# Shaping an antibody interface against FliT

The target was the flagellar protein FliT from Anaerovibrio. Its site centred on a helical surface where hydrophobic side chains lay among charged and polar ones, and the starting antibody Fv met it with all three heavy-chain complementarity-determining regions (CDRs).

Target sequence: MDGKHQLTERELWEKYMAVTKELLKFINEEDIDTFLDLVDQRQRLMEMLQDLPDHEYARSPEGVALRKSIEPIDMQIMHKARSWLNKSRRNNETVRGYDSFGLASSNMFNREY

Starting design: VH: QVQLQESGPGLVKPSETLSLTCTVSGFSVEVQNWHWVRQAPGKGLEWLGVIDFLGHTYYNTPFTSRLTISVDTSKNQFSLKLSSVTAADTAVYYCAREFSYALGHWGQGTLVTVSS VL: EIVLTQSPDFQSVTPKEKVTITCRASQSVGNSLHWYQQKPDQSPKLLIKHASTLESGIPSRFSGSGSGTDFTLTINSLEAEDAATYYCQQSYSSPLTFGQGTKLEIK

Modelled complex:
């Protein structure tokens, strides 16, 4: 199939979780450049989820379970990113983008459906 | 460490389909954009196409009718199929990971020869 | 499609000297211009992304500059290991395109 398949809400959430796991992996490895690249991918997914006409999966038992499982991972990512910045001896210009990674989690994950 | 490795037949007959697979290790294939690039012997680099992390494909104009790029998440692989090949399709084929909109990691390349 | 024209096509250079390679785009690509090094029988390697950002692990003797249509790759003190073909590539619009390449050889 060559290509213009629109992802379902479920598929978007599952991909959001996959990207979130990779974010945690690469912040733990202190590969900040890969981490920031993946933040962009996850932000695109959040925007697509927000633009859907309904949120049937997000209300489902599976969707609620997934959203609740992402929340503590996001908090770990945020904590590790902040810890890494605080330890930085050079105050690296590339690290200054770290505060964008936490923007989305409270809007979609704590939202009652 | 992210690594990419191309695999597939090194010899393909004219008019048949060239089929290659890129095996990705150290990175999840489903969360990134993946490119194919080729280089004819003694020539420059030619971009073939990309499959993005949403599954959308974009192909270079000469290849839109012949090229298919796909992902197999269960094997952590992405693939290229190029139909109706001719001698002009003889090249080294590279798979590459997009990184910050550039091509940051490349496979070793695999030579495919189109010959009777 | 955006055509990238590199100059020169070939240059024979002395170690320790400064080398400048240019890339001109047929229309503006902003800063979406990247540089690659390819040694004989090897895969391309990303050197510079977004016109001027040095990729991790690349020696600081490499630098990039420019925006819009005119871009430059500079090697400030050439080493023997820098003998290779260099390509620019734009990611501003599909289809992605490469320059024709610049081959550097050591005298």
């Amino acid at each position: 199939m060559d290509g213009k398949h629109q992802l379902t809400e479920r598929e978007l959430w599952e991909k959001y979780m996959a990207v979130t796991k990779e974010l945690l992996k690469f912040i733990n490895e202190e590969d900040i450049d890969t981490f920031l690249d993946l933040v962009d991918q996850r932000q695109r997914l959040m925007e697509m989820l927000q633009d859907l006409p309904d949120h049937e999966y997000a209300r489902s038992p599976e969707g609620v379970a997934l959203r609740k499982s992402i929340e503590p991972i996001d908090m770990q990512i945020m904590h590790k990113a902040r810890s890494w910045l605080n330890k930085s001896r050079r105050n690296n210009e590339t690290v200054r983008g770290y505060d964008s990674f936490g923007l989305a989690s409270s809007n979609m994950f704590n939202r009652e459906y | 460490q992210v690594q990419l490795q191309e695999s597939g037949p090194g010899l393909v007959k004219p008019s048949e389909t060239l089929s290659l697979t890129c095996t990705v290790s150290g990175f999840s294939v489903e969360v990134q954009n993946w490119h194919w690039v080729r280089q004819a012997p003694g020539k420059g680099l030619e971009w073939l196409g990309v499959i993005d992390f949403l599954g959308h494909t974009y192909y270079n104009t000469p290849f839109t009718s012949r090229l298919t790029i796909s992902v197999d998440t269960s094997k952590n692989q992405f693939s290229l199929k190029l139909s109706s090949v001719t001698a002009a399709d003889t090249a080294v084929y590279y798979c590459a990971r997009e990184f910050s909109y550039a091509l940051g990691h490349w496979g070793q390349g695999t030579l495919v020869t189109v010959s009777s | 499609e955006i055509v990238l024209t590199q100059s020169p096509d070939f240059q024979s250079v002395t170690p320790k000297e400064k080398v400048t390679i240019t890339c001109r785009a047929s229309q503006s690509v902003g800063n979406s211009l990247h540089w690659y090094q390819q040694k004989p029988d090897q895969s391309p390697k990303l050197l510079i992304k977004h016109a001027s950002t040095l990729e991790s692990g690349i020696p600081s003797r490499f630098s990039g500059s420019g925006s819009g249509t005119d871009f430059t790759l500079t090697i400030n003190s050439l080493e023997a290991e820098d003998a290779a073909t260099y390509y620019c590539q734009q990611s501003y619009s599909s289809p992605l395109t490469f320059g024709q390449g610049t081959k550097l050889e050591i005298k």

Residues are numbered sequentially along each chain, not by an antibody convention. Every structure and effect described here was predicted, and none rests on a binding measurement.

Each mutant was made from and compared with the working design, meaning the best design up to that point.

## 1. Heavy-chain H56V

H56 in CDR-H2 only grazed target K4, H5 and Q6. With valine in its place, the modelled interface deteriorated sharply. The mutant could not be placed reliably on the target, and the sparse original contacts did not explain so large an effect.

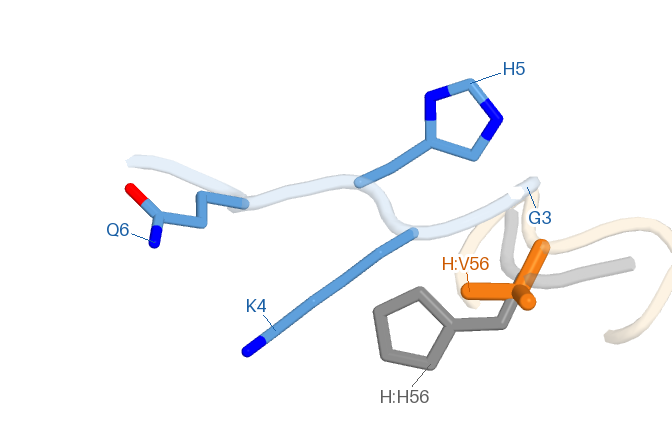
Heavy-chain H56V near target G3, K4, H5 and Q6, with the old side chain gray, the new one orange and target residues blue. Throughout, dashed lines are the polar contacts of just the one model drawn; only those that persist from model to model count as bonds in the text.

## 2. Heavy-chain H56Y

The same histidine, at the fringe of target K4, H5 and Q6, became tyrosine. This mutation was predicted to impair binding severely, and no dependable arrangement of the complex emerged. An aromatic ring alone was apparently insufficient; histidine's particular size or hydrogen bonding may have mattered.

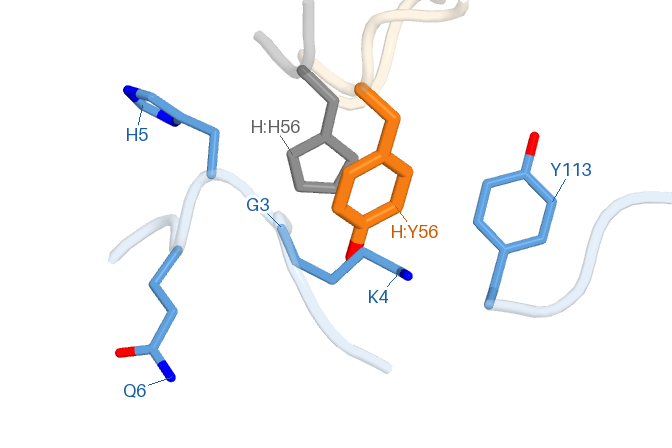
Heavy-chain H56Y beside target G3, K4, H5, Q6 and Y113.

## 3. Heavy-chain L54V

L54 in CDR-H2, which rested against target L7 and M48, was shortened to valine. Predicted binding was essentially unchanged, and leucine stayed. Valine reached both of the same residues, suggesting that a smaller aliphatic group could serve this hydrophobic patch.

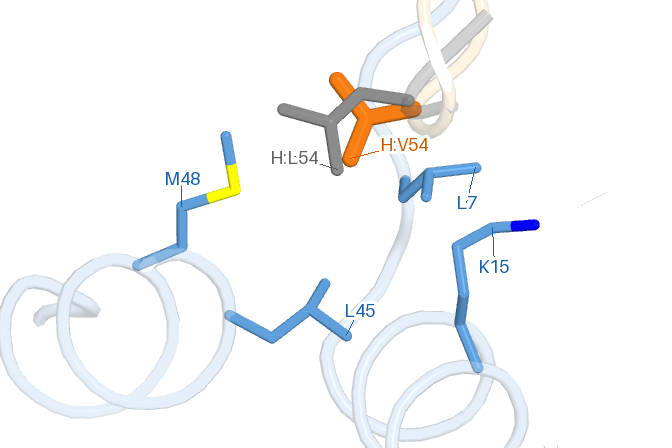
Heavy-chain L54V with target L7, K15, L45 and M48.

## 4. Heavy-chain L54I

The leucine touching target L7 and M48 was next exchanged for its isomer, isoleucine. The modelled interface held steady, so the mutation was not adopted. Isoleucine kept those partners, and heavy-chain H56 settled against target H5. Where the side chain branched seemed to matter little.

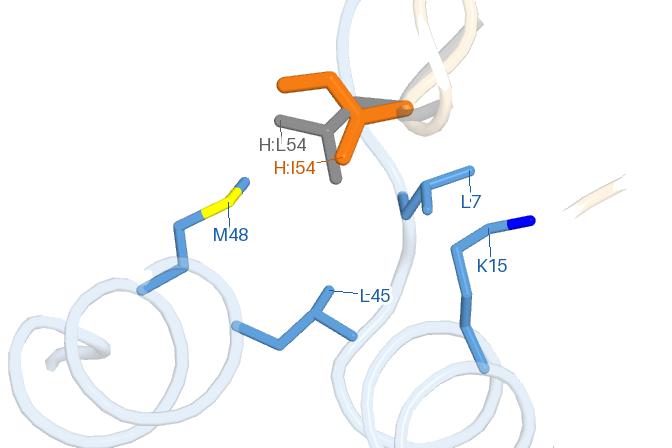
Heavy-chain L54I with target L7, K15, L45 and M48.

## 5. Heavy-chain S28K

S28 in CDR-H1 lay against target E22 and hydrogen-bonded to it through the backbone. Substituting lysine was predicted to impair binding greatly. No reliable complex remained to inspect, so the cause was uncertain. The long side chain may not have fitted, despite the opposite charge nearby.

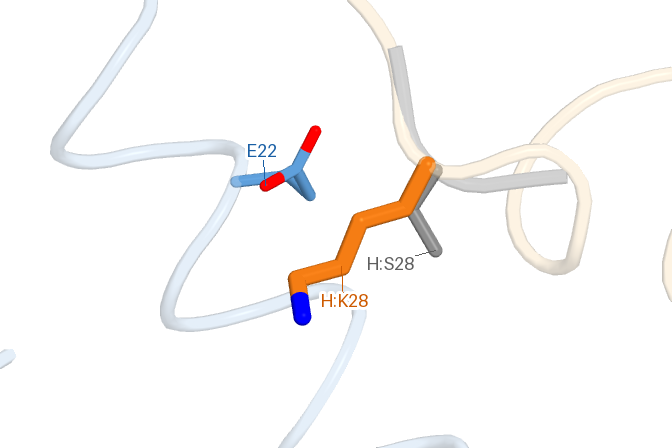
Heavy-chain S28K next to target E22.

## 6. Heavy-chain F99R

F99 in CDR-H3 lay across target D33, T34 and D37. When it became arginine, the modelled interface improved greatly, and this mutant became the working design.

Arginine formed salt bridges with target D31 and D33, and its positive charge probably suited this acidic patch better than a nonpolar ring. The target's C-terminal tail also gained partners: heavy-chain N33 and E98 hydrogen-bonded to target Y113, and that glutamate formed a salt bridge with target R111. These gains apparently outweighed the loss of heavy-chain F27's contact with target L38 and of the hydrogen bonds from heavy-chain S28 and Q32 to target E22 and D37, respectively.

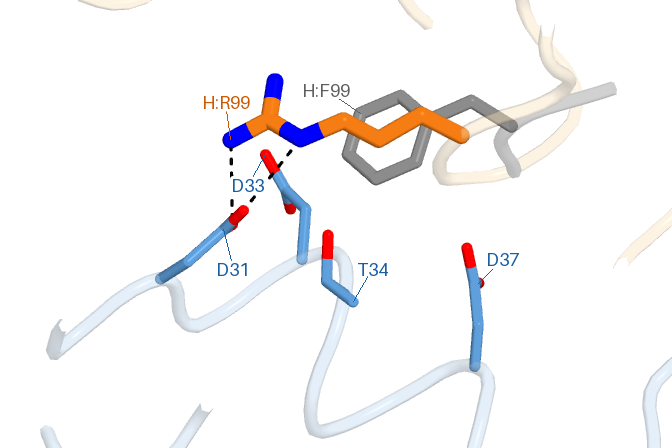
Heavy-chain F99R among target D31, D33, T34 and D37.

## 7. Light-chain A51V

A51 in CDR-L2, which had no lasting contact with the target, was enlarged to valine. The mutation was about neutral for predicted binding and was set aside. Valine likewise found no partner, which probably explained the indifference, although heavy-chain L54 lost touch with target L7.

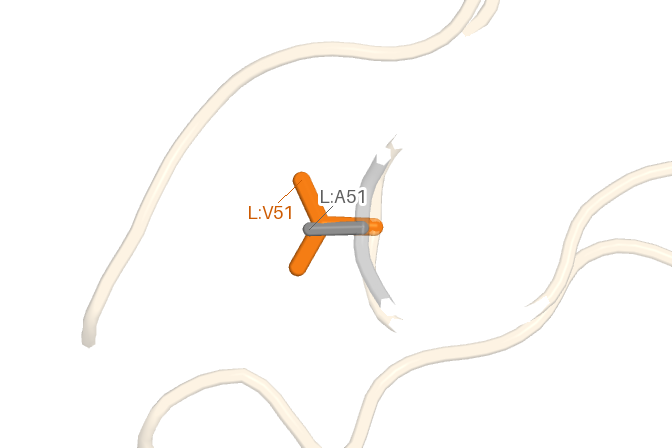
Light-chain A51V, with no target residue near enough to draw.

## 8. Heavy-chain V31L

V31 in CDR-H1 nestled among target A18, V19, E22 and L38, its backbone hydrogen-bonded to target Q41. On mutation to leucine, the modelled interface deteriorated.

Leucine kept the hydrogen bond but no longer touched target V19 or L38. Heavy-chain S28, E30 and L54 also lost packing against target E22, A18 and L7, respectively. The longer side chain probably seated the loop less snugly.

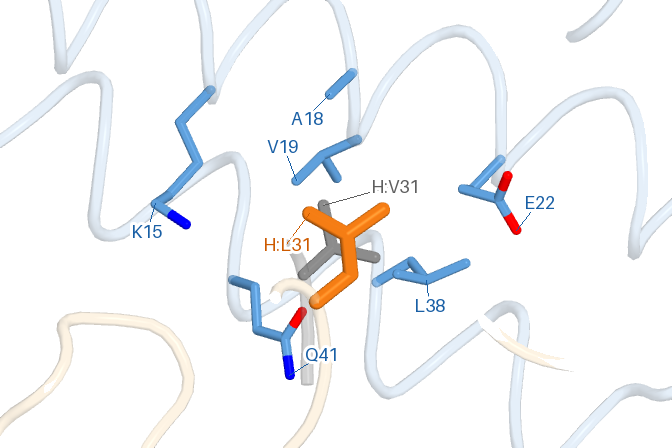
Heavy-chain V31L with target A18, V19, E22, L38 and Q41.

## 9. Heavy-chain L54F

Phenylalanine replaced the leucine lying against target L7 and M48. The change was predicted to impair binding severely. The ring contacted target R44, L45 and M48, and heavy-chain F27 regained target L38. However, heavy-chain N33 and E98 lost their hydrogen bonds to target Y113, and heavy-chain Y101 left target R111. Accommodating the ring may have disturbed the hold on the tail.

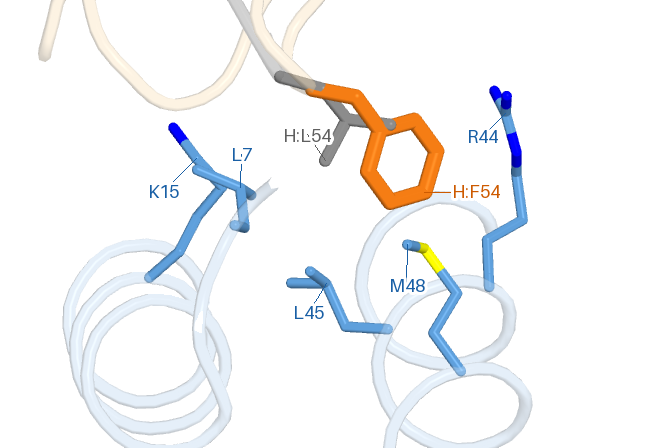
Heavy-chain L54F among target L7, K15, R44, L45 and M48.

## 10. Light-chain S94T

S94 in CDR-L3 hydrogen-bonded to the backbone of target E112 and Y113 and leaned against that tyrosine. Threonine left predicted binding much the same, and serine was retained.

Threonine made no persistent target contact, and heavy-chain N33, V50 and E98 lost their interactions with target Y113. The contacts did not explain the neutral outcome, which cautioned against crediting the tail too heavily in other mutants.

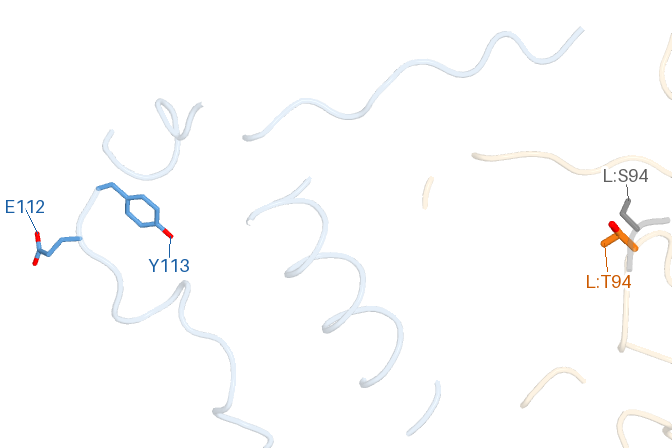
Light-chain S94T beside target E112 and Y113.

## 11. Heavy-chain Q32H

Q32 in CDR-H1, which hydrogen-bonded to target Q41, became histidine. The mutation was predicted to improve binding and joined F99R in the working design.

Histidine hydrogen-bonded to target E22 and lay against both that residue and target L38. Heavy-chain S28 traded its packing against the glutamate for a restored backbone hydrogen bond. Heavy-chain Y58 reached target K4, while heavy-chain F27 left target T34. A compact polar ring plausibly suited a spot bordered by both a carboxylate and a hydrophobic side chain.

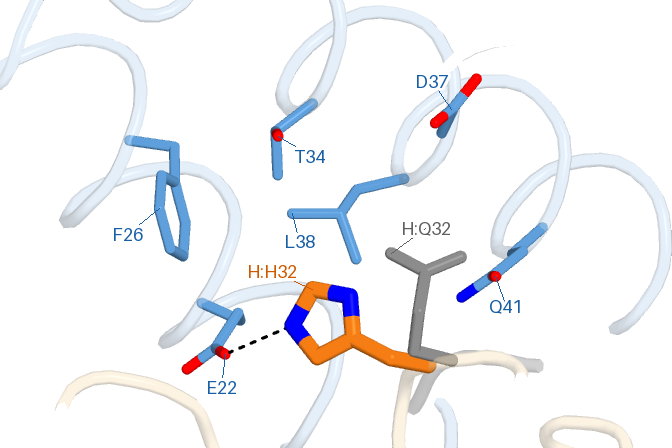
Heavy-chain Q32H with target E22, F26, T34, D37, L38 and Q41.

## 12. Heavy-chain L54F with H32 present

In the new working design, L54 rested only against target M48. Phenylalanine was introduced here, and the modelled interface deteriorated sharply once more.

The ring again met target R44, L45 and M48, and the antibody shifted. Heavy-chain F53 gained packing against target K15 and V19, but heavy-chain E30 lost its salt bridge to target K15, heavy-chain V31 its hydrogen bond to target Q41, and heavy-chain V50 its contact with target Y113. Since valine and isoleucine had been tolerated, excess bulk was the likely problem.

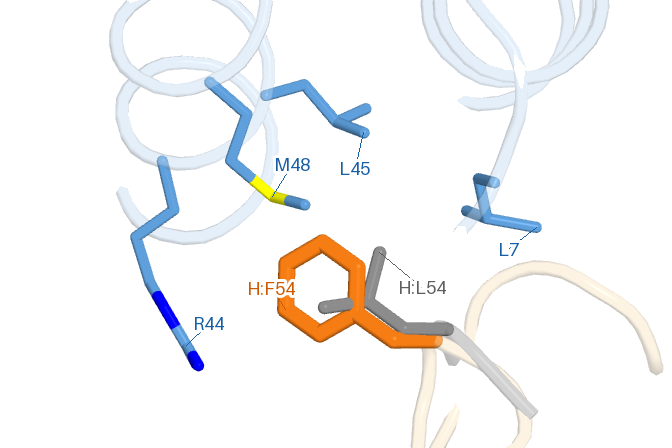
Heavy-chain L54F near target L7, R44, L45 and M48.

## 13. Heavy-chain S100Y

S100 in CDR-H3 touched target D33 and made a backbone hydrogen bond to target D37. Tyrosine at this position was predicted to impair binding. It preserved those interactions and added packing against target L36 and D37, while heavy-chain G26 lost its hydrogen bond to target K25. Shielding acidic groups from water with a large ring may have cost more than the extra contact returned.

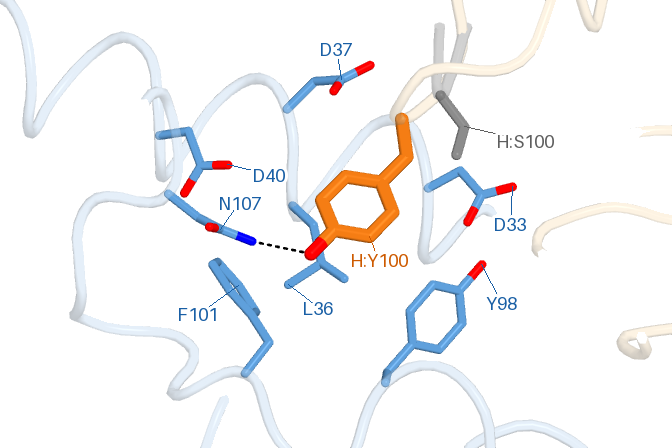
Heavy-chain S100Y with target residues including D33, L36, D37 and D40.

## 14. Heavy-chain V31L with H32 present

V31 now touched target A18, V19 and E22 and still hydrogen-bonded to target Q41. Changing it to leucine left the modelled interface about as favorable as before, so valine stayed.

Leucine again lost target V19. Heavy-chain S28 lost its hydrogen bond to target E22, and heavy-chain E30 its salt bridge to target K15 and packing against target A18. The outcome may have been milder than before because heavy-chain H32 now covered target L38.

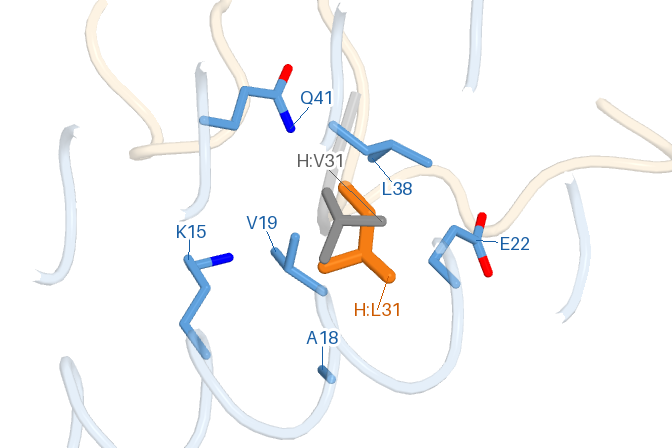
Heavy-chain V31L among target K15, A18, V19, E22, L38 and Q41.

## 15. Heavy-chain F53Q

F53 in CDR-H2 pressed against target Q41, R44 and L45, with a backbone hydrogen bond to target K15. Its replacement by glutamine was predicted to impair binding greatly.

Glutamine kept the hydrogen bond but packed only against target Q41. Heavy-chain H56 and Y58 parted from target K4, and heavy-chain V50 from target Y113. The broad nonpolar ring probably provided an anchor that a flexible amide could not.

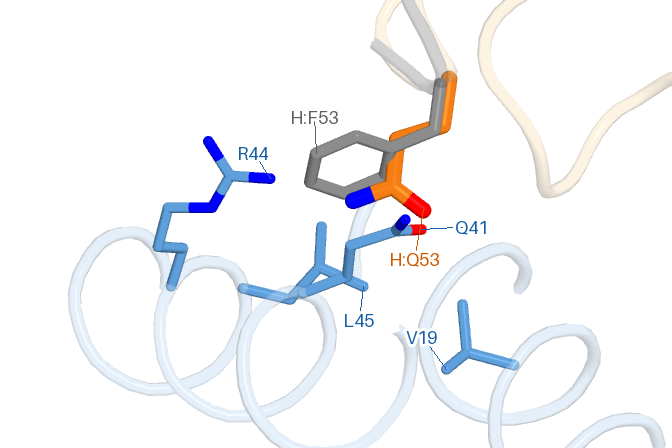
Heavy-chain F53Q with target V19, Q41, R44 and L45.

## 16. Heavy-chain H32W

H32, hydrogen-bonded to target E22 and in contact with target L38, was enlarged to tryptophan. The modelled interface deteriorated severely.

Tryptophan retained the hydrogen bond and spread over target T34, D37 and L38, but the antibody moved. Heavy-chain V50 and Y58 lost target Y113, and heavy-chain R97 lost its hydrogen bond to target T34. The double ring was probably too large for the space histidine had filled.

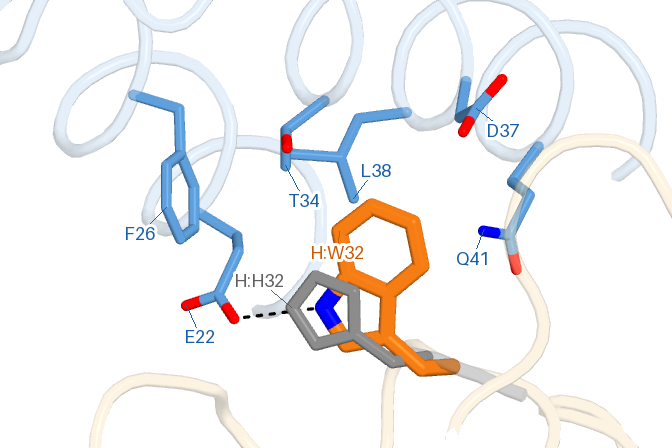
Heavy-chain H32W with target E22, F26, T34, D37, L38 and Q41.

## The final design

The best design carried heavy-chain F99R and Q32H. Its interface was modelled with confidence and was predicted to be greatly improved over the start.

Final sequence: VH: QVQLQESGPGLVKPSETLSLTCTVSGFSVEVHNWHWVRQAPGKGLEWLGVIDFLGHTYYNTPFTSRLTISVDTSKNQFSLKLSSVTAADTAVYYCARERSYALGHWGQGTLVTVSS VL: EIVLTQSPDFQSVTPKEKVTITCRASQSVGNSLHWYQQKPDQSPKLLIKHASTLESGIPSRFSGSGSGTDFTLTINSLEAEDAATYYCQQSYSSPLTFGQGTKLEIK

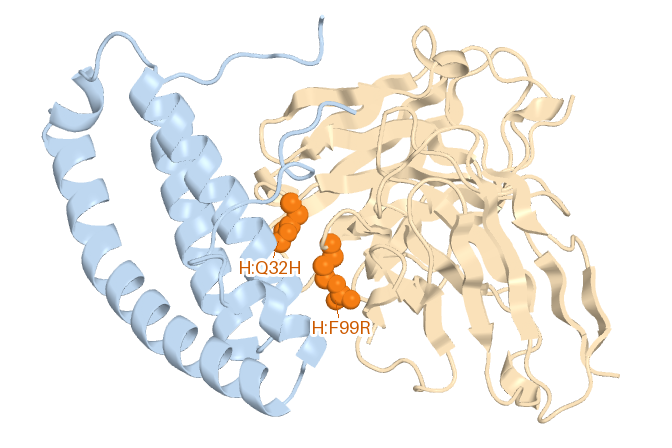
The final complex, with the target pale blue, the binder pale orange and the side chains from heavy-chain Q32H and F99R as orange spheres.

## What FliT wants from a binder

The predictions favored an interface carried mainly by the heavy chain. They preferred arginine at heavy-chain 99, facing the acidic target D31 and D33, and a compact, hydrogen-bonding histidine at heavy-chain 32, between target E22 and L38. They also favored a nonpolar ring at heavy-chain 53 against target R44 and L45, and a modest aliphatic side chain at heavy-chain 54 against target M48. Heavy-chain S28, V31, H56 and S100 were best left alone among the alternatives tried, whereas the light-chain mutations made little predicted difference.

The modelled results argued against added aromatic bulk at heavy-chain 54 and 100, tryptophan at 32, glutamine at 53, lysine at 28, and valine or tyrosine at 56. Overall, they favored side chains that matched the local charge and polarity within the space available.